Designing an antibody Fv against the MPN domain of SRU_2338

The starting design is an antibody Fv that sits across helices and neighbouring loops of its target, the MPN domain of UPF0758 protein SRU_2338 from Salinibacter ruber.

Target: QVTCPADVADVYGPLLRDLDKEVFKVVHLNTANVIIGDYTVSEGGLSSSVVEPRGVFEQAILDDAAAVICLHNHPSGNPEPSREDIRITRQLAEAGGTMGIPVHDHLIIAGTKHTSLAERGVI

Starting design: VH: QVQLVQSGAEVKKPGSSVKVSCKASGYTSDDLLMHWVRQAPGQGLEWIGVIIPHSGIAAYNQKFKGRATITADKSTSTAYMELSSLRSEDTAVYYCARMNILGTPDDKMIIVWGQGTLVTVSS VL: QIQLTQSPSSLSASVGDRVTITCSASSSVAWIYWYQQKPGKAPKAWIYKTSNLQSGVPSRFSGSGSGTDYTLTISSLQPEDFATYYCQQLYYKPPTFGGGTKVEIK

Here is the predicted structure of the unmutated complex.
Amino acid sequence: QVTCPADVADVYGPLLRDLDKEVFKVVHLNTANVIIGDYTVSEGGLSSSVVEPRGVFEQAILDDAAAVICLHNHPSGNPEPSREDIRITRQLAEAGGTMGIPVHDHLIIAGTKHTSLAERGVI
Amino acid sequence: QVQLVQSGAEVKKPGSSVKVSCKASGYTSDDLLMHWVRQAPGQGLEWIGVIIPHSGIAAYNQKFKGRATITADKSTSTAYMELSSLRSEDTAVYYCARMNILGTPDDKMIIVWGQGTLVTVSS
Amino acid sequence: QIQLTQSPSSLSASVGDRVTITCSASSSVAWIYWYQQKPGKAPKAWIYKTSNLQSGVPSRFSGSGSGTDYTLTISSLQPEDFATYYCQQLYYKPPTFGGGTKVEIK
């Protein structure tokens, strides 16, 4: 059961922190905030042409997700969000809000650190 | 401008099924949602479900899961909602409503409703 | 699921009156949609994401609120504004509607 950003980072951090390229994943949660699946959207970058809201939420619907958490890694180890990270986060939150599937957070994994964009007020 | 035209009124017996159609005309996009909503006589509005016509992927209000089936035919720009095991309390006007998927916080929300289809369930 | 409670359920008002309709959610939502419905007709989209007027909606209408408490205000009621107004949350599945507020001629 997910209760805070660190819970997700603990599960996915070991999987992502040592990759040499950016990987964008969407974690699917049930109504009890239990992780019920995940979906890898892209490897090698974050752009609107690669991370499309329709495709993201189609996968969430197929898994019967009640909510999602987005996450990706920064191979550089820099936990600070880029402008593109912020833009994509807002884009997905807007789209999810039209389908009844809120985006709870977007986490950036950078080494042993993580940044929650929800805690930064992006969402 | 998108216009939604629904099939005509229906009178059904308890235990039977009804299938309502909703044809979109005008300028349409694959990045749209089709919602289904009903309104019992003298009552408020109740959401049945939504479909992404591009992929045919649908999600449902749990109340109708198992009885409602929402489909779409991209070649005719038509969505369908079928409700089975009809009961007298299913008597309502059934509406389709088309809604764009937002891509940015600044995007305008375009919501268009069909004219409604009266379904009467009586013995 | 999120219950939306609209107040009042009905009201009588004169042309020119200021009218305020409230919509209270059973738990926090991100935003509210508003619809206008006239007898025998489908609802029309009126306000999206709490405060944004749909195209063609007169500027005498406004929406505001956050969290659990939202309002729709008509600054100077006109004859064409007599209708039933519904709020809706779409943020959590299932999307739910308020019970409606009927605005009638006094």

Nothing here is measured experimentally; structures and binding effects alike are computational predictions. Numbering is sequential along each chain, and binder residues are labelled heavy or light.

Heavy CDR-H2 lies along the target helix bearing Arg54, Glu58, Ile61 and Leu62, while CDR-H3 covers the helical stretch from target Glu94 to Met99. Light CDR-L3 follows the next loop, forming backbone hydrogen bonds with target Gly100 and resting against target Pro102. Salt bridges reach target Arg54, Asp64 and Glu94. Each trial modifies the baseline, the best design so far.

Trial 1. Predicted affinity for heavy Ile57 to Arg is severely compromised. The isoleucine lies against target Glu58, Ile61 and Leu62, and the variant cannot be placed reliably. Arginine could in principle pair with the glutamate, but its charge probably suits the two hydrophobic neighbours poorly.

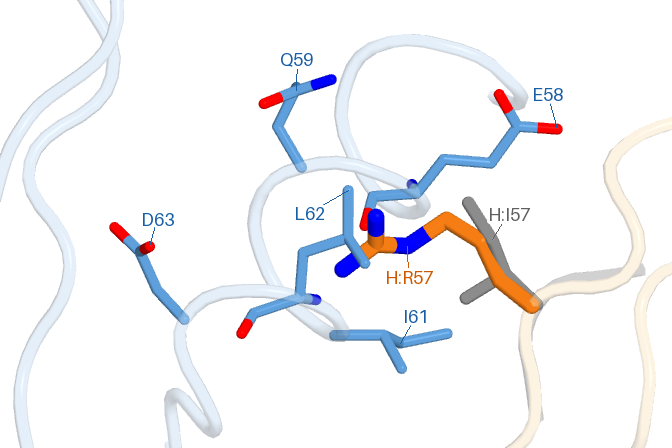
Heavy Ile57 to Arg on the earlier pose, with the old side chain gray, the new one orange, and target Glu58, Gln59, Ile61, Leu62 and Asp63 blue. Dashes in these pictures mark polar contacts in a single prediction; the description keeps to bonds found in a majority of the models.

Trial 2. Following heavy Ile101 to Leu, the target is predicted to be bound far better than by the baseline. Leucine keeps the contacts with target Ala95 and Met99 and also reaches Arg54. Moving the branch one carbon outward apparently lets a side chain of the same size bridge both helices. Although heavy Asp107 now sits near the like-charged target Glu94, this variant becomes the baseline.

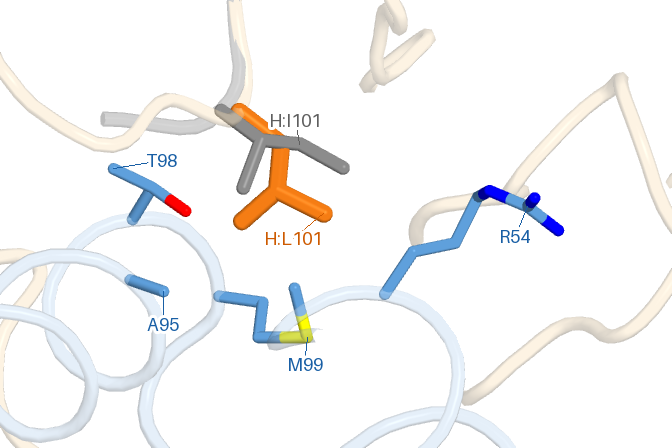
Heavy Ile101 to Leu, with target Arg54, Ala95, Thr98 and Met99.

Trial 3. One would expect the variant combining heavy Thr28 to Ile, His54 to Phe and Gly103 to Leu to bind more tightly than the baseline. Heavy position 28 makes no lasting contact either way. Heavy Phe54 gives up histidine's hydrogen bond to target Arg54 but still lies against it. Heavy Leu103 adds packing and a backbone hydrogen bond to target Glu94, where glycine has neither. Heavy Leu101 also reaches target Pro53, and heavy Asp107 no longer crowds target Glu94. No substitution can be credited alone, and all three are carried forward.

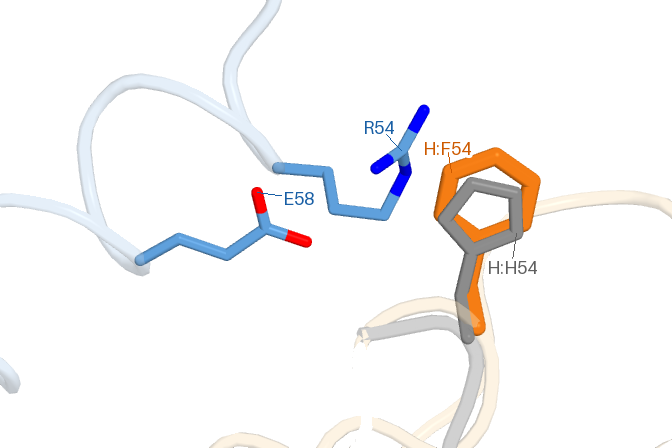
Heavy His54 to Phe, with target Arg54 and Glu58.

Trial 4. With heavy Phe54 to Trp, predicted affinity falls. Tryptophan still rests on target Arg54 and adds a hydrogen bond to Glu58, so the contacts do not explain the loss. Phenylalanine stays.

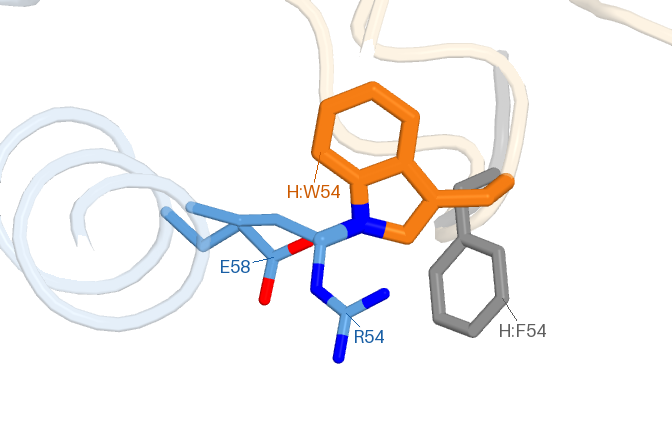
Heavy Phe54 to Trp, with target Arg54 and Glu58.

Trial 5. With heavy Met109 to Asp, light Ala30 to Lys and light Ile32 to Leu, modelled binding holds about steady. Heavy position 109 loses a marginal contact with target Thr98, light Lys30 grazes target Ile123, and light position 32 remains uninvolved. Elsewhere, heavy Leu101 gains a backbone hydrogen bond to target Thr98, and light Tyr91 meets target Gly97. These changes bring no net advantage, and the baseline stands.

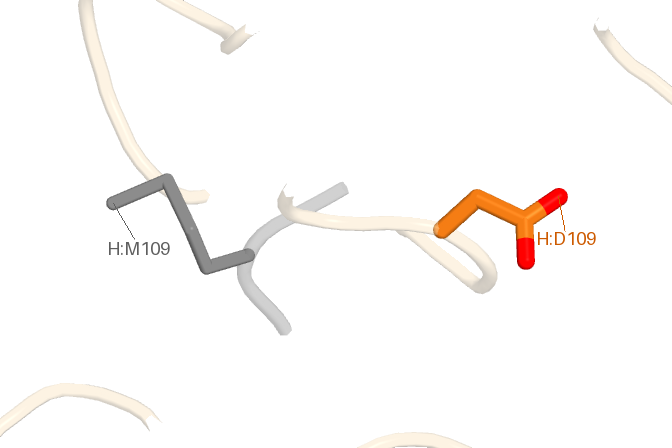
Heavy Met109 to Asp, with the old binder laid onto the new pose and no target residue near enough to draw.

Trial 6. The heavy Met99 to Thr variant's computed affinity decreases sharply. Methionine presses against target Thr98, whereas the variant has no dependable binding position. The shorter, more polar threonine probably cannot fill the same space.

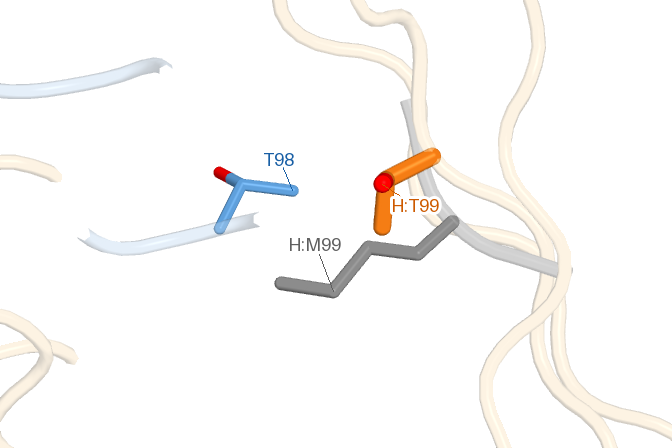
Heavy Met99 to Thr, with target Thr98.

Trial 7. For heavy Ile52 to Asn, Leu101 to Asn and Leu103 to Asn together, predicted affinity is badly compromised. The original side chains cover target Pro53, Arg54, Glu58, Glu94 and Ala95, and no convincing complex emerges without them. Even charged residues offer nonpolar carbon stems, which amides probably cover poorly. The loss cannot be divided among the three substitutions.

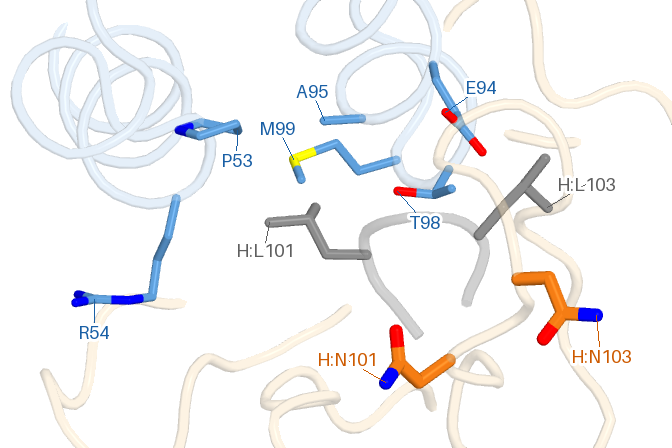
Heavy Leu101 to Asn and Leu103 to Asn on the earlier pose, with target residues including Pro53, Arg54, Glu94 and Ala95.

Trial 8. Following heavy Ser55 to Asn, the target is expected to be bound far worse than by the baseline. Both residues sit against target Glu58 and hydrogen-bond to it, so the contacts leave the drop unexplained. The site may have room only for something small.

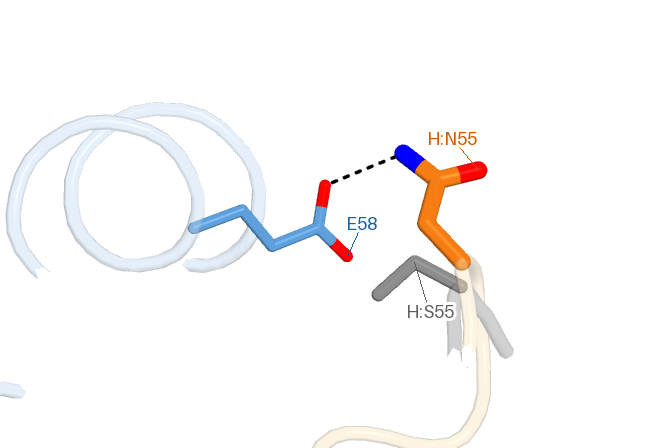
Heavy Ser55 to Asn, with target Glu58.

Trial 9. One would expect the heavy Met109 to Leu variant to bind more weakly than the baseline. Either side chain only brushes target Thr98, which offers no clear reason for the difference.

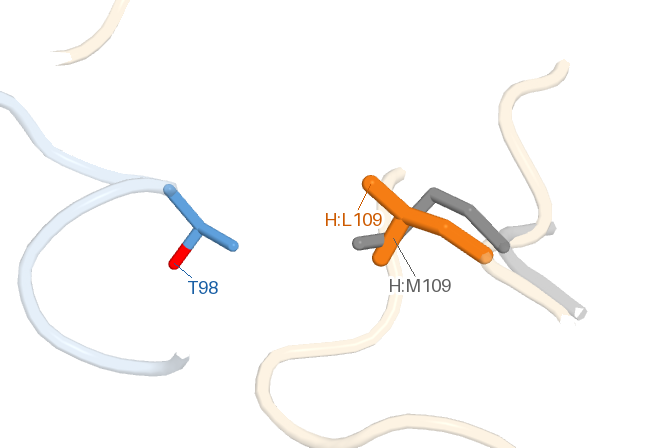
Heavy Met109 to Leu, with target Thr98.

Trial 10. With heavy Leu33 to Asp, predicted affinity falls steeply. Leucine nestles against target Thr98 and Met99, while the variant's placement is uncertain. Burying a carboxylate here would probably strip away its water without supplying a positive partner.

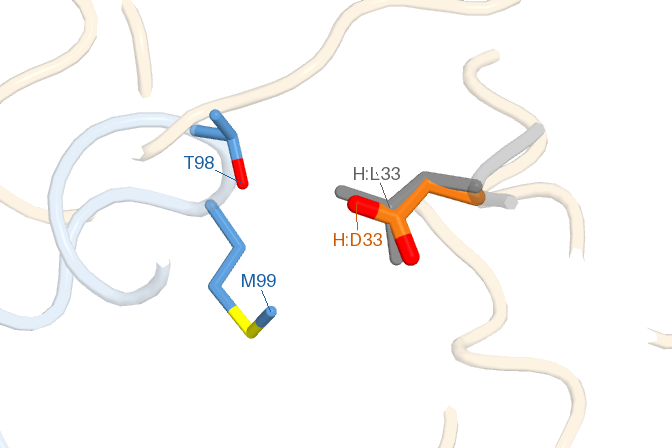
Heavy Leu33 to Asp on the earlier pose, with target Thr98 and Met99.

Trial 11. With light Tyr92 to Ile, modelled binding weakens. Tyrosine rests against target Pro102, but isoleucine only skims that residue and Gly100. Aromatic faces pair well with proline rings, which suggests that hydrophobicity alone is not enough here.

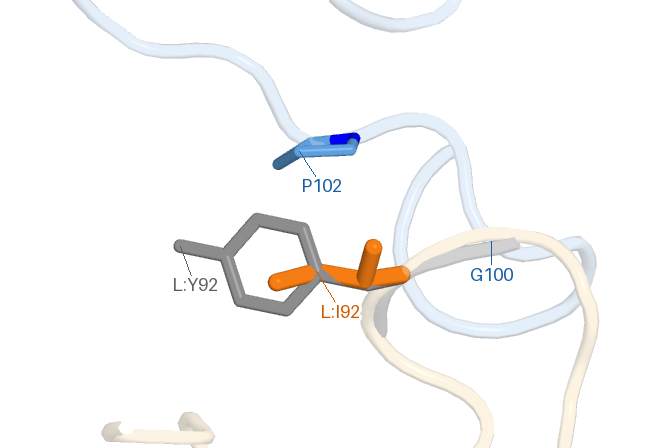
Light Tyr92 to Ile, with target Gly100 and Pro102.

Trial 12. The heavy Leu103 to Pro variant's predicted affinity is roughly maintained. Proline, which has no backbone NH, loses the hydrogen bond to target Glu94 but keeps the packing. That bond therefore seems dispensable. The baseline retains leucine.

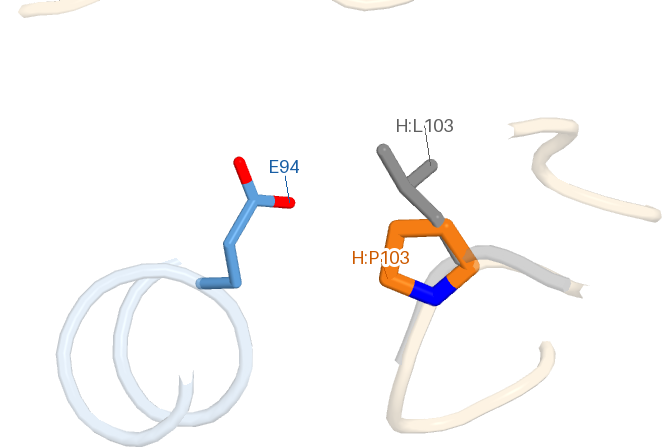
Heavy Leu103 to Pro, with target Glu94.

Trial 13. Computed affinity for heavy Met109 to Asn is essentially unaltered. The faint contact with target Thr98 disappears, and light Tyr91 gains one with target Gly97. As in trial 5, the methionine appears to contribute little directly, but the substitution is not adopted.

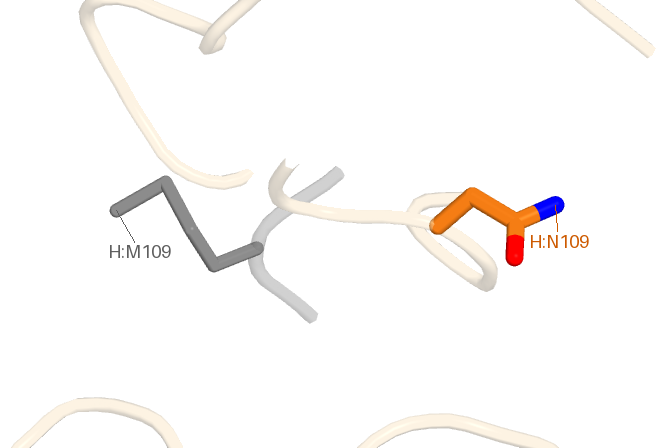
Heavy Met109 to Asn, with the old binder laid onto the new pose and no target residue near enough to draw.

Trial 14. Following heavy Ile52 to Lys, the target is predicted to be bound much less well. Isoleucine lies against both target Arg54 and Glu58, and the variant finds no reliable fit. Any attraction to the glutamate may be outweighed by repulsion from the arginine and lost nonpolar packing.

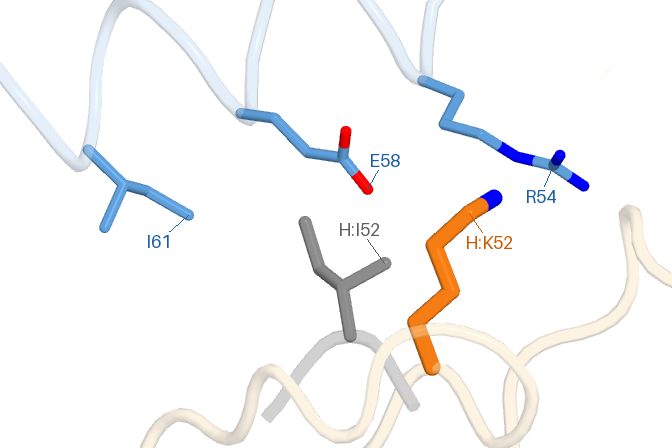
Heavy Ile52 to Lys, with target Arg54, Glu58 and Ile61.

Trial 15. One would expect the variant combining heavy Asp31 to Arg, heavy Ser55 to Thr and light Leu90 to Tyr to bind far more weakly. In the baseline, these positions respectively form a salt bridge with target Arg54, hydrogen-bond to target Glu58, and engage target Thr98 and Gly100. The variant yields no trustworthy arrangement. Charge reversal and added bulk are both plausible causes, but neither is isolated.

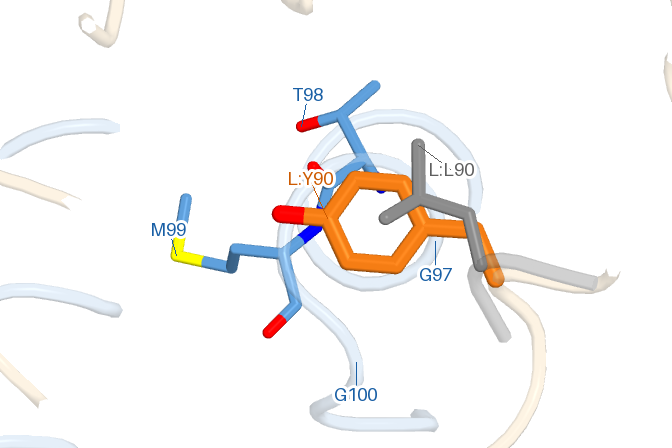
Light Leu90 to Tyr on the earlier pose, with target Gly97, Thr98, Met99 and Gly100.

Trial 16. With light Tyr91 to Lys, predicted affinity falls greatly. This tyrosine also leans on target Pro102, and the variant's contacts cannot be assigned with confidence. A flexible, charged chain is probably a poor replacement for the flat ring.

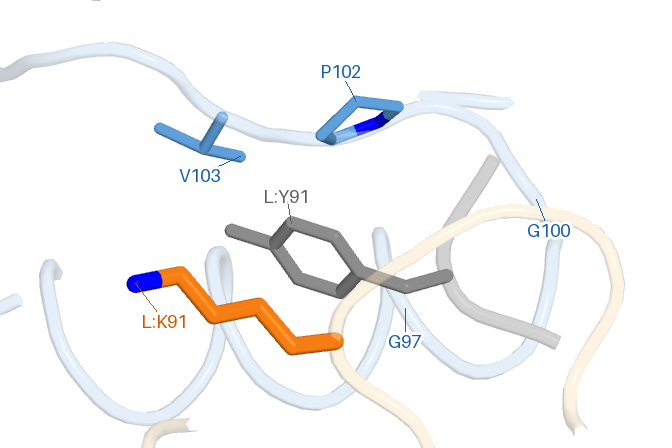
Light Tyr91 to Lys, with target Gly97, Gly100, Pro102 and Val103.

Trial 17. With light Tyr92 to Ser, modelled binding weakens sharply. Firm contact with target Pro102 gives way to glancing contacts there and at Gly100, and light Leu90 loses its packing against target Thr98. The loss exceeds that with isoleucine, suggesting that bulk here also helps seat the surrounding loop.

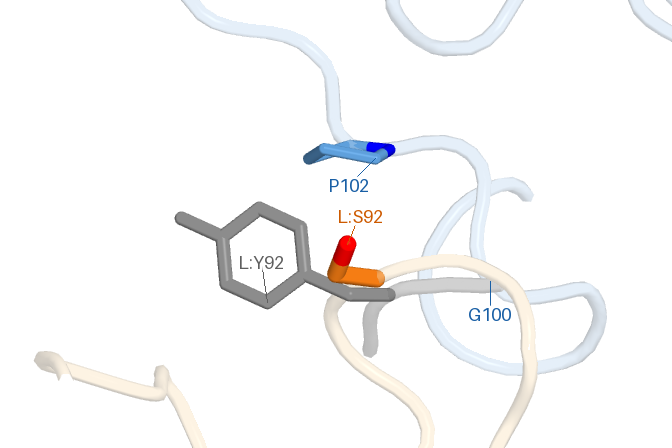
Light Tyr92 to Ser, with target Gly100 and Pro102.

The best design overall is the baseline from trial 3, carrying heavy Thr28 to Ile, His54 to Phe, Ile101 to Leu and Gly103 to Leu. It is predicted to bind far better than the starting design, with a confidently modelled interface.

Final design: VH: QVQLVQSGAEVKKPGSSVKVSCKASGYISDDLLMHWVRQAPGQGLEWIGVIIPFSGIAAYNQKFKGRATITADKSTSTAYMELSSLRSEDTAVYYCARMNLLLTPDDKMIIVWGQGTLVTVSS VL: QIQLTQSPSSLSASVGDRVTITCSASSSVAWIYWYQQKPGKAPKAWIYKTSNLQSGVPSRFSGSGSGTDYTLTISSLQPEDFATYYCQQLYYKPPTFGGGTKVEIK

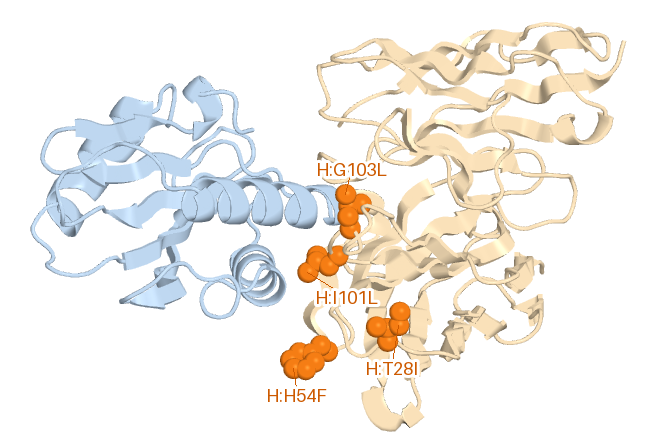
The whole final complex, with the target pale blue, the binder pale orange, and side chains that differ from the start as orange spheres.

Against this target, the predictions favor nonpolar cover over both helices. Heavy Ile52 and Ile57 cover the stretch from target Arg54 to Leu62, heavy Leu33 and Met99 meet target Thr98, and leucine is preferred to isoleucine at heavy 101, between the helices. Phenylalanine is preferred to tryptophan at heavy 54, and small serine to asparagine at heavy 55. Either leucine or proline serves at heavy 103. On the target loop, the predictions favor aromatic rings at light 91 and 92 against target Pro102.

The best model also keeps backbone hydrogen bonds from light Leu90 and Lys93 to target Gly100. Its salt bridges join heavy Asp31 to target Arg54, and heavy Lys65 and light Lys93 to target Asp64, although none of these links is tested alone. The predictions argue against putting charged or short polar side chains at the main packing positions, and against enlarging a residue merely to add a hydrogen bond.